# Designing an antibody against a Pasteurellaceae helix-turn-helix protein

Our target was a helix-turn-helix protein from Pasteurellaceae.

Target sequence: MNRISEFRKAANLTQSELGALLKRSQGAVGHIETGRRQISIDTAKQLIKIFNDRGVACSLDDVFPINN

Starting antibody Fv: VH: EVQLVESGGGLVQPGGSLRLSCAASGFNFKDSHMNWVRQAPGKGLEWVGEIHLLFVDTTTHYAESVKGRFTISRDDSKNSLYLQMNSLKTEDTAVYYCARRRGPGSYGRDRDRSDYPWGQGTTVTVSS VL: DIVMTQTPLSLSVTPGQPASISCKSSQSLLFIDGKELLNWVLQKPGQSPQRLIYEASNRYSGVPDRFSGSGSGTDFTLKISRVEAEDVGVYYCMQVLRYRTFGQGTKLEIK

The two are predicted to dock like this:
């Protein structure tokens, strides 16, 4: 299960604001966060860049842990 | 043993430049985010900036007081962190420390359980 | 930016008496699994800063058990149950959620 929601909140972003950065709707972000919608590797990399660009130090494995 | 050794401090006139170095050993530097913190004489600790690792690149962040004048860089082949300081002001007089930047997610992983002490710092004095 | 505010800024304590330092953040520091991303650091006179507490309440190795941290969300406290002469110095809280900001420091002196 991904941790996008927790890192989004740490980055001080609403779902709508994150959606704007990803060029997606708030609802699409909600589905991505719950795992209802799969995301590409490119989108995952965009998320990591967004969080780090906003001062939240994280790696791919922090947001997408293999073993929760 | 984990060590962080800062160097390159000295006396410089206002408007001058200095380059600080931080030599790291005893931990996996190439996988670590890093930051600089300073302390002016008789004052508290102040975050200066940080460098985050991305996939094949980095991103840097700076305190407003130094933005545009200071540049953080790293050389993973030398396990070294750098702070290039330009257009120095008397307000930049401080002891400068480097430190590992732990992210929120890092606290839950085995690789993040190591104690990483602060170094001794390097002193920068900006004076006419 | 997350602003950290410490109170008091100075504290004089008789040896053996308790001390308490407050730290307030402008935003919640709560993260995954109830972890509060607030650390405490001590700088003894003439020394580099040293780590005391991570995640609001966990002592780093070698920190005496008379030091305890507590709090959640935006309000945090560092307590020393019985102050000793070696505890003299300046105590800083520090948030580690987004960027990194320090409180102003609390200078602890022995009376």
């Amino acid at each position: 299960m991904n941790r996008i929601s927790e890192f989004r909140k740490a980055a001080n972003l609403t779902q709508s604001e994150l959606g704007a950065l990803l060029k997606r709707s708030q609802g699409a972000v909600g589905h991505i966060e719950t795992g209802r919608r799969q995301i590409s590797i490119d989108t995952a990399k965009q998320l990591i860049k967004i969080f780090n660009d906003r001062g939240v130090a994280c790696s791919l494995d922090d947001v997408f842990p293999i073993n929760n | 043993e984990v060590q962080l050794v800062e160097s390159g401090g000295g006396l410089v006139q206002p408007g001058g430049s200095l380059r600080l170095s931080c030599a790291a050993s005893g931990f996996n530097f190439k996988d670590s985010h890093m930051n600089w913190v300073r302390q002016a004489p008789g004052k508290g600790l102040e975050w200066v900036g940080e460098i985050h690792l991305l996939f094949v690149d980095t991103t840097t962040h700076y305190a407003e007081s130094v933005k545009g004048r200071f540049t953080i860089s790293r050389d993973d082949s030398k396990n070294s962190l750098y702070l290039q300081m330009n257009s120095l002001k008397t307000e930049d007089t401080a002891v400068y420390y480097c430190a590992r930047r732990r992210g929120p997610g890092s606290y839950g992983r085995d690789r993040d359980r190591s104690d990483y002490p602060w170094g001794q710092g390097t002193t920068v004095t900006v004076s006419s | 930016d997350i602003v950290m505010t410490q109170t008091p800024l100075s504290l004089s304590v008789t040896p053996g008496q308790p001390a308490s330092i407050s730290c307030k953040s402008s935003q919640s520091l709560l993260f995954i699994d109830g972890k509060e991303l607030l650390n405490w650091v001590l700088q003894k006179p003439g020394q580099s800063p040293q780590r005391l507490i991570y995640e609001a309440s966990n002592r780093y190795s070698g920190v005496p058990d008379r030091f305890s941290g507590s709090g959640s969300g935006t309000d945090f406290t560092l307590k020393i149950s019985r102050v000793e002469a070696e505890d003299v110095g300046v105590y800083y809280c520090m948030q580690v959620l987004r960027y990194r900001t320090f409180g102003q420091g609390t200078k602890l002196e022995i009376k």

Every complex here was modelled, so structures and binding outcomes alike were predictions rather than measurements.

## 1. Heavy H33Y, light R98I and light Y99N

The first candidate combined heavy H33Y with light R98I and Y99N, numbered sequentially along each chain. Computed binding fell sharply against the template, our running best, which was then the starting antibody.

Consider what was replaced. Light Arg98, in CDR-L3, had hydrogen-bonded to the backbone of target Ala10 and touched Ala11, Arg54, Gly55 and Val56. Light Tyr99 had shared a backbone hydrogen bond with target Gly55, and heavy His33 had rested on target Ala57. The mutant gave no reliable pose, so its contacts were unknown.

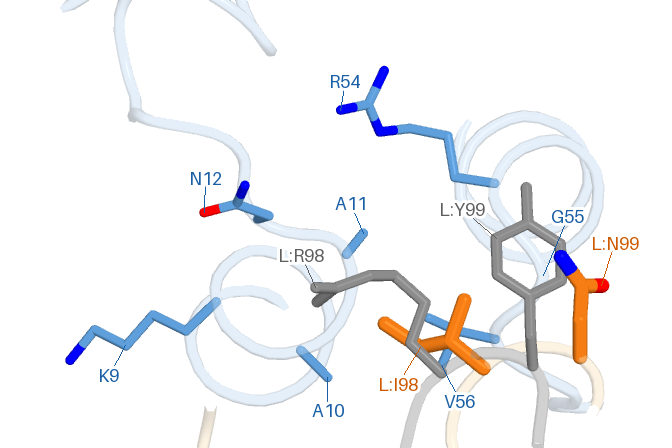
Light R98I and Y99N near target Ala10 and Gly55, with old side chains gray, new ones orange and target residues blue. Only one of the repeated predictions is pictured each time, with dashes for its possible hydrogen bonds; some don't hold up in repeat predictions, and the text doesn't count them.

## 2. Light R98L

Light R98L alone was predicted to destabilize the complex severely. Again there was no trustworthy pose, but this time the mutation was isolated. Leucine offers hydrocarbon without arginine's reach or hydrogen-bonding tip, so losing the bond to the backbone of target Ala10 was a plausible cause.

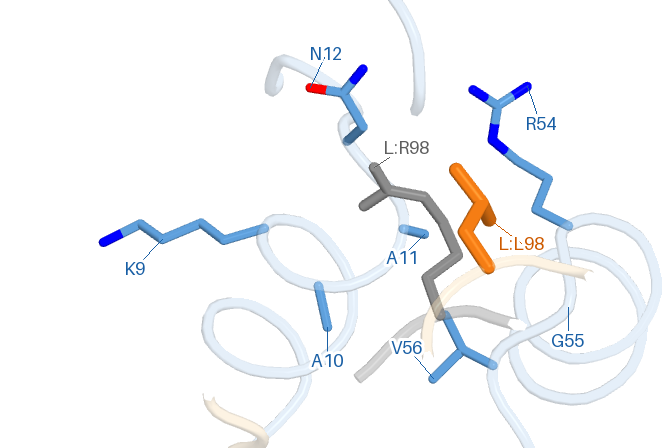
Light R98L beside target Ala10, Ala11 and Val56.

## 3. Heavy H33W and light R98V

With heavy H33W and light R98V, computed binding went down. Tryptophan enlarged the ring that had met target Ala57, while valine removed the long polar side chain that had reached target Ala10. The antibody could not be placed with confidence, and the two effects could not be separated.

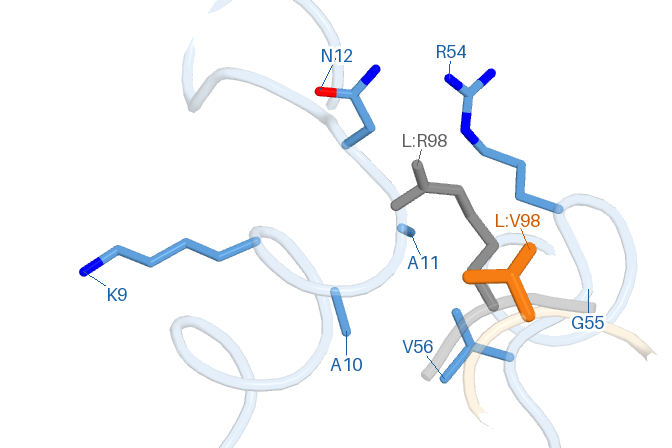
Light R98V near target Ala10, Arg54 and Val56.

## 4. Heavy H52N and G103Y

Heavy H52N and G103Y sent computed binding far down. In the template, heavy His52 had hydrogen-bonded to target Asn52 and lain against Gly55 and Ala57, while heavy Gly103 only grazed target Ala57. Losing one ring or adding the other might have spoiled the fit, but there was no dependable pose to check.

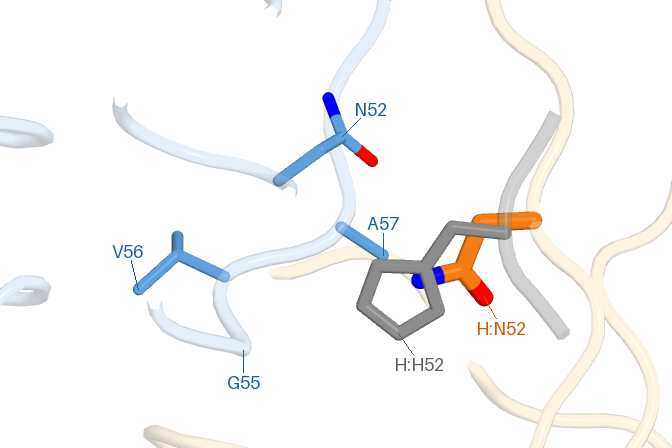
Heavy H52N with target Asn52, Gly55 and Ala57.

## 5. Heavy H33P, light I32K and light R98I

Heavy H33P with light I32K and R98I was predicted to destabilize the complex greatly. Light Ile32 had touched target Glu6, so you might have expected lysine to find a partner there, but no convincing pose emerged. This candidate also gave up light Arg98, and proline may have distorted CDR-H1. The starting antibody remained the template.

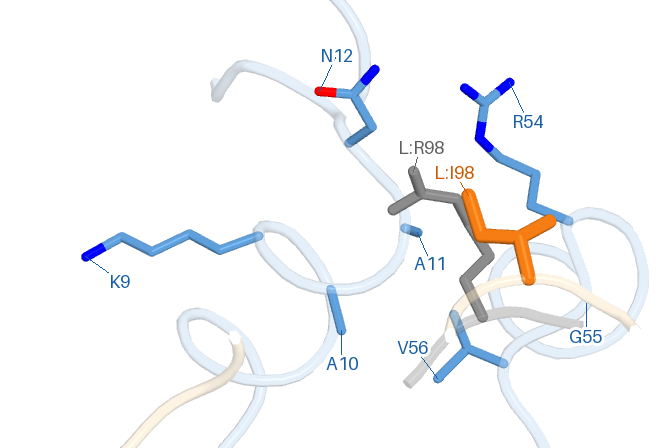
Light R98I beside target Ala10, Ala11 and Gly55.

## 6. Heavy P104L and light I32S

Heavy P104L and light I32S raised computed binding substantially, and both entered the template.

Heavy Pro104, in CDR-H3, had sat against target Val56. Leucine instead reached target Phe7 and formed a backbone-to-backbone hydrogen bond with target Ala57. Remember that proline lacks an amide hydrogen and restricts the chain, so replacing it may have allowed backbone pairing while adding hydrophobic contact. Light Ser32 simply kept the contact with target Glu6. The contacts pointed toward leucine, although neither mutation was tested alone.

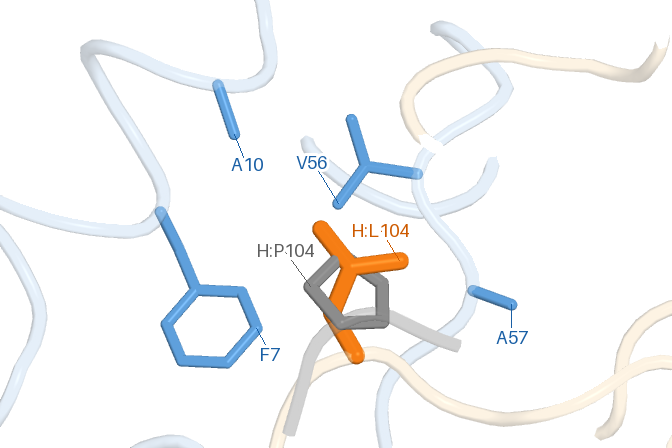
Heavy P104L with target Phe7, Val56 and Ala57.

## 7. Light Y99W

Light Y99W was predicted to stabilize the complex and was carried forward. Tryptophan preserved tyrosine's contacts with target Arg54 and Gly55, including the backbone hydrogen bond, and extended to Asp53. The broader ring apparently outweighed some losses: heavy His61 let go of target Asn52 and Asp53, and light Arg98 of target Gly55.

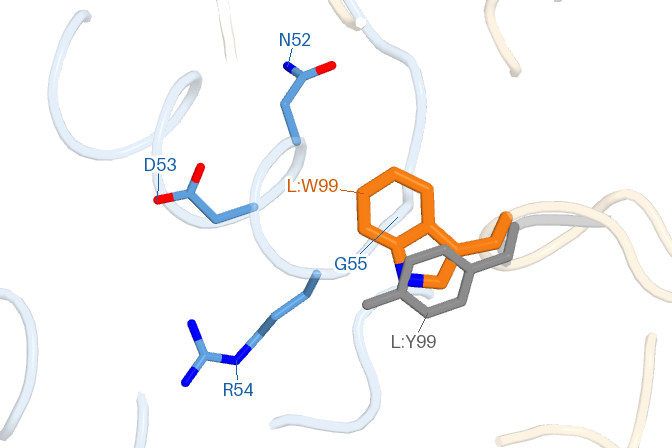
Light Y99W against target Asp53, Arg54 and Gly55.

## 8. Heavy N28T, heavy G103R and light D33K

Computed binding went up with heavy N28T, heavy G103R and light D33K, making this candidate the template.

Where glycine had offered almost nothing, heavy Arg103 lay against target Cys58 and formed a salt bridge with Asp62. That charge pairing seemed the likeliest explanation, though it was not isolated. Heavy position 28 and light position 33 had no persistent target contact before or after. Elsewhere, heavy His33 gained a hydrogen bond to the backbone of target Cys58, light Ser32 gained one to target Arg3, and light Arg98 reached target Asn12.

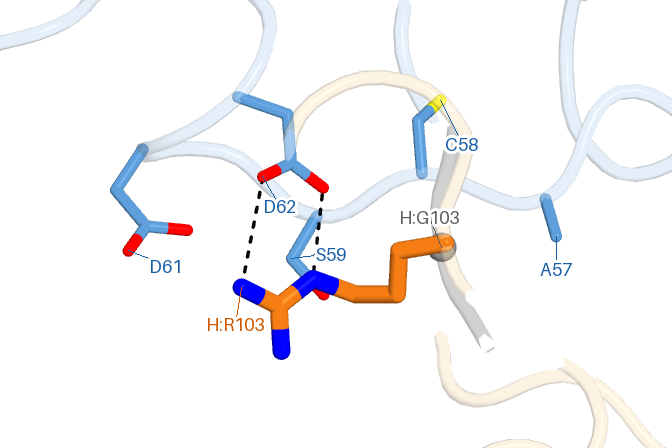
Heavy G103R near target Ala57, Cys58 and Asp62.

## 9. Heavy K30S and light K35R

Heavy K30S and light K35R left computed binding essentially unchanged, and neither was kept. Neither lysine had engaged the target steadily, nor did heavy Ser30. Light Arg35 brought its positive charge near target Arg3, which lost its hydrogen bond from light Ser32. Any repulsion apparently cost little overall.

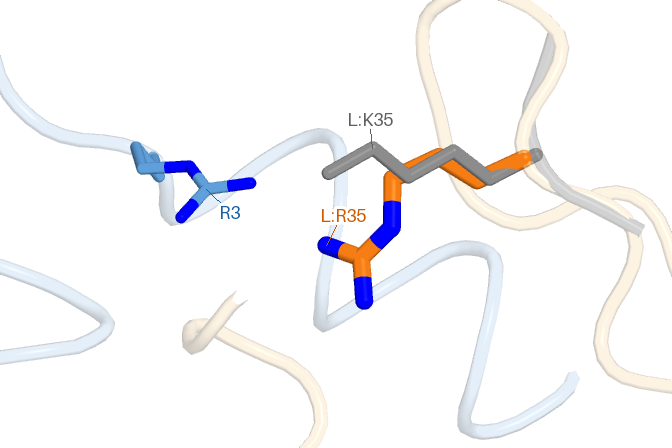
Light K35R beside target Arg3.

## 10. Light S32I and W99F

Together, light S32I and W99F were predicted to destabilize the complex. Isoleucine still touched target Glu6 but could not supply serine's hydrogen bonds to Arg3 and Glu6. Phenylalanine kept the backbone bond to target Gly55 but no longer covered Asp53. Either loss could have mattered, and heavy His61 regaining its bond to target Asn52 evidently did not compensate.

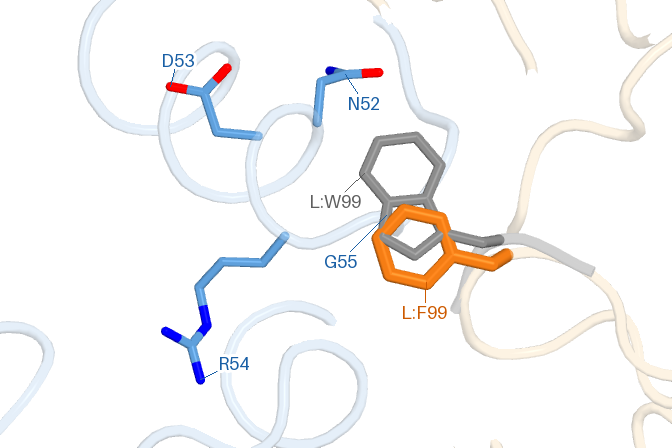
Light W99F with target Asp53, Arg54 and Gly55.

## 11. Heavy H33Y

Computed binding held about level with heavy H33Y, so the template stood. Like histidine, tyrosine touched target Ala57 and bonded to the backbone of Cys58, and it added a hydrogen bond to Asn52. But notice the neighbours: heavy His52 lost its packing against target Gly55 and Ala57, and heavy Thr59 against target Asn52. The larger ring seemed to trade contacts with them.

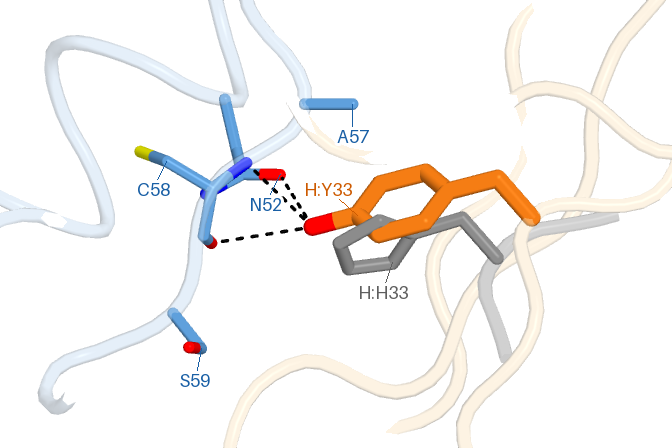
Heavy H33Y among target Asn52, Ala57 and Cys58.

## 12. Heavy H33Y, heavy V56G and light Y60T

Combining heavy H33Y with heavy V56G and light Y60T made no appreciable difference to predicted stability, and none was adopted. Heavy Tyr33 repeated its trade, gaining target Asn52 as its neighbours lost contacts. The other two positions had no lasting contact with the target in either form, which probably explained their tolerance.

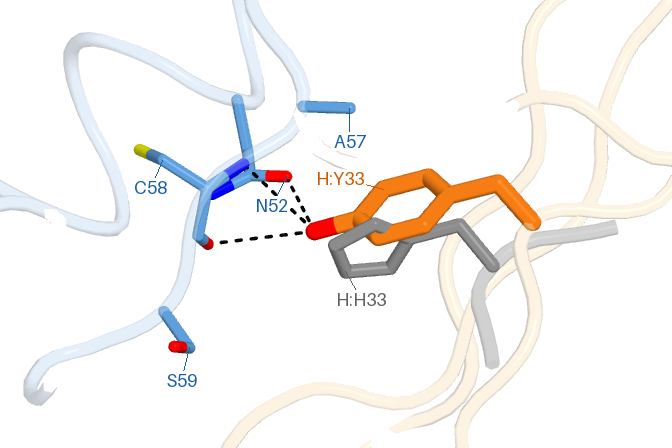
Heavy H33Y near target Asn52, Cys58 and Ser59.

## 13. Heavy L53H, R101E and R109L

Heavy L53H, R101E and R109L lowered computed binding. Heavy Arg101 had bonded to the backbone of target Gly55 and touched Ala57, whereas glutamate made no steady contact. Heavy His33 also lost its hold on target Ala57 and Cys58.

There were gains, as heavy His53 met target Ser59 and heavy Leu54 paired with the backbone of target Leu60, while heavy position 109 stayed out of contact. The losses around target Ala57 probably weighed more, but no single mutation could be blamed.

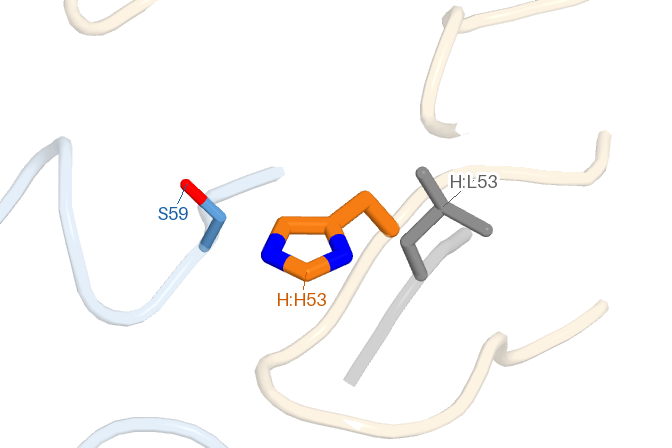
Heavy L53H beside target Ser59, with the old binder laid onto the new pose.

## 14. Heavy R101K

Heavy R101K was predicted to be roughly neutral and was not retained. Lysine stayed against target Ala57, although arginine's bond to the backbone of Gly55 disappeared, as did the bond from heavy His33 to target Cys58. Set beside the glutamate candidate, this suggested that a long, positive side chain mattered more here than that particular hydrogen bond.

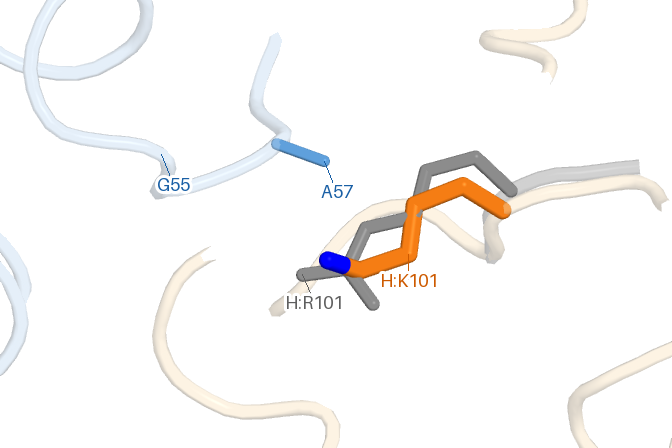
Heavy R101K with target Gly55 and Ala57.

## 15. Heavy R103S and light R98E

Computed binding dropped steeply with heavy R103S and light R98E. Serine still hydrogen-bonded to target Asp62, but the salt bridge and the contact with Cys58 were gone. Light Glu98 touched only target Gly55, abandoning arginine's hold on Ala10, Ala11, Asn12 and Val56. Both mutations may have hurt, and the second candidate had already shown how sensitive light position 98 was.

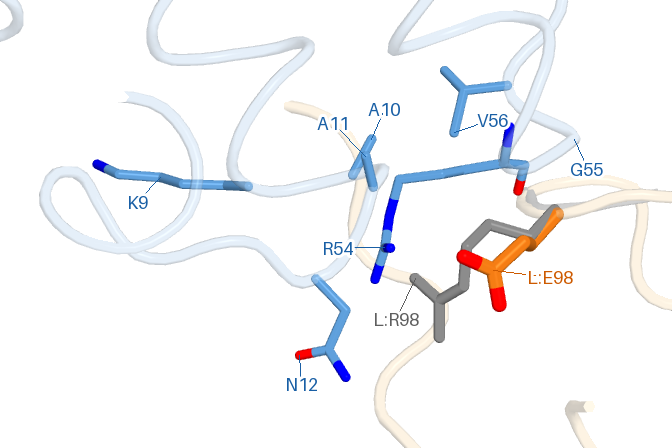
Light R98E near target Ala10, Asn12 and Gly55.

## 16. Heavy H33Y, R102E and S106Y

Heavy H33Y, R102E and S106Y scarcely moved computed binding, leaving the template in place. Heavy Tyr33 again bonded to target Asn52, and this time heavy His52 lost its own bond there, along with some packing. Heavy positions 102 and 106 only brushed target Ala57 and Asp62, respectively, before and after. That may be why a charge reversal and a bulky ring counted for so little.

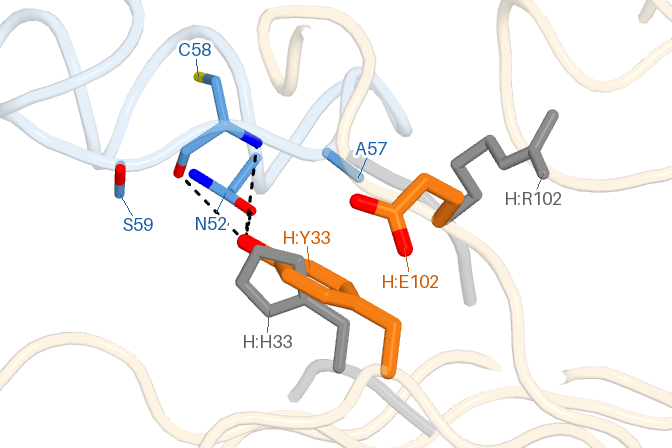
Heavy H33Y and R102E with target Asn52, Ala57 and Cys58.

## 17. Heavy L53E and light W99P

Heavy L53E with light W99P was predicted to destabilize the complex strongly. Proline still touched target Gly55 but lost the backbone hydrogen bond, together with tryptophan's coverage of Asp53 and Arg54. Its small ring and missing amide hydrogen offered a likely explanation. Heavy Glu53 only skimmed target Ser59, yet it may have contributed, since neighbouring heavy Leu54 lost target Lys49 and Asn52. A new salt bridge from heavy Asp57 to target Lys49 did not rescue the candidate.

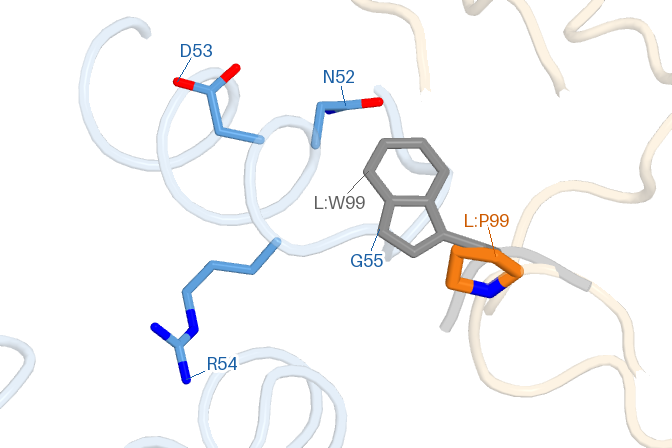
Light W99P beside target Asp53, Arg54 and Gly55.

## What this target wanted from a binder

The best design overall was candidate 8, with computed binding far above the start and a confidently modelled interface. It carried heavy N28T, G103R and P104L, and light I32S, D33K and Y99W.

Final antibody: VH: EVQLVESGGGLVQPGGSLRLSCAASGFTFKDSHMNWVRQAPGKGLEWVGEIHLLFVDTTTHYAESVKGRFTISRDDSKNSLYLQMNSLKTEDTAVYYCARRRRLGSYGRDRDRSDYPWGQGTTVTVSS VL: DIVMTQTPLSLSVTPGQPASISCKSSQSLLFSKGKELLNWVLQKPGQSPQRLIYEASNRYSGVPDRFSGSGSGTDFTLKISRVEAEDVGVYYCMQVLRWRTFGQGTKLEIK

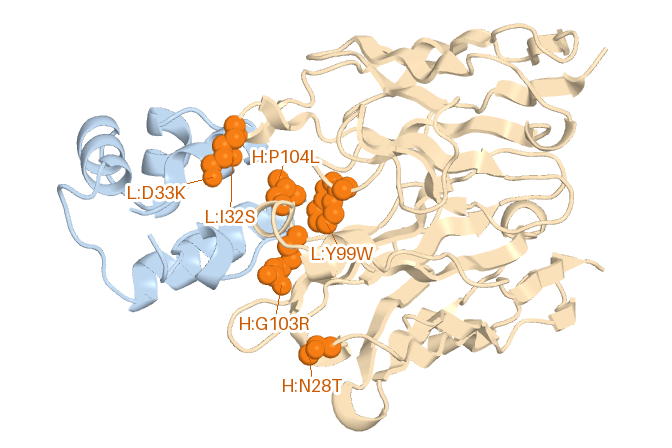
The whole final complex, with the target pale blue, the binder pale orange and side chains that differ from the start as orange spheres.

So what should we take away? The predictions favored backbone pairing with the target loop from Gly55 to Cys58, supported by side chains reaching the nearby helices. That meant a broad aromatic at light 99, preferably tryptophan, over target Asp53 to Gly55, and arginine at light 98, bonded to the backbone of target Ala10.

They also favored hydrophobic leucine at heavy 104 against target Phe7, arginine at heavy 103 opposite target Asp62, and small, polar serine at light 32 near target Glu6, although these arrived in combinations. Heavy 33 accepted histidine or tyrosine, and heavy 101 arginine or lysine. Heavy His52 held target Asn52 and was replaced only once, in a pair that fared badly. Heavy Leu54, Phe55 and Thr59 and light Phe31 and Leu97 completed the interface but were never varied.

The predictions argued against replacing light Arg98 and, more tentatively, against proline at light 99 or heavy 104 and an acidic residue at heavy 101. They gave little reward for a new contact that came at a neighbour's expense.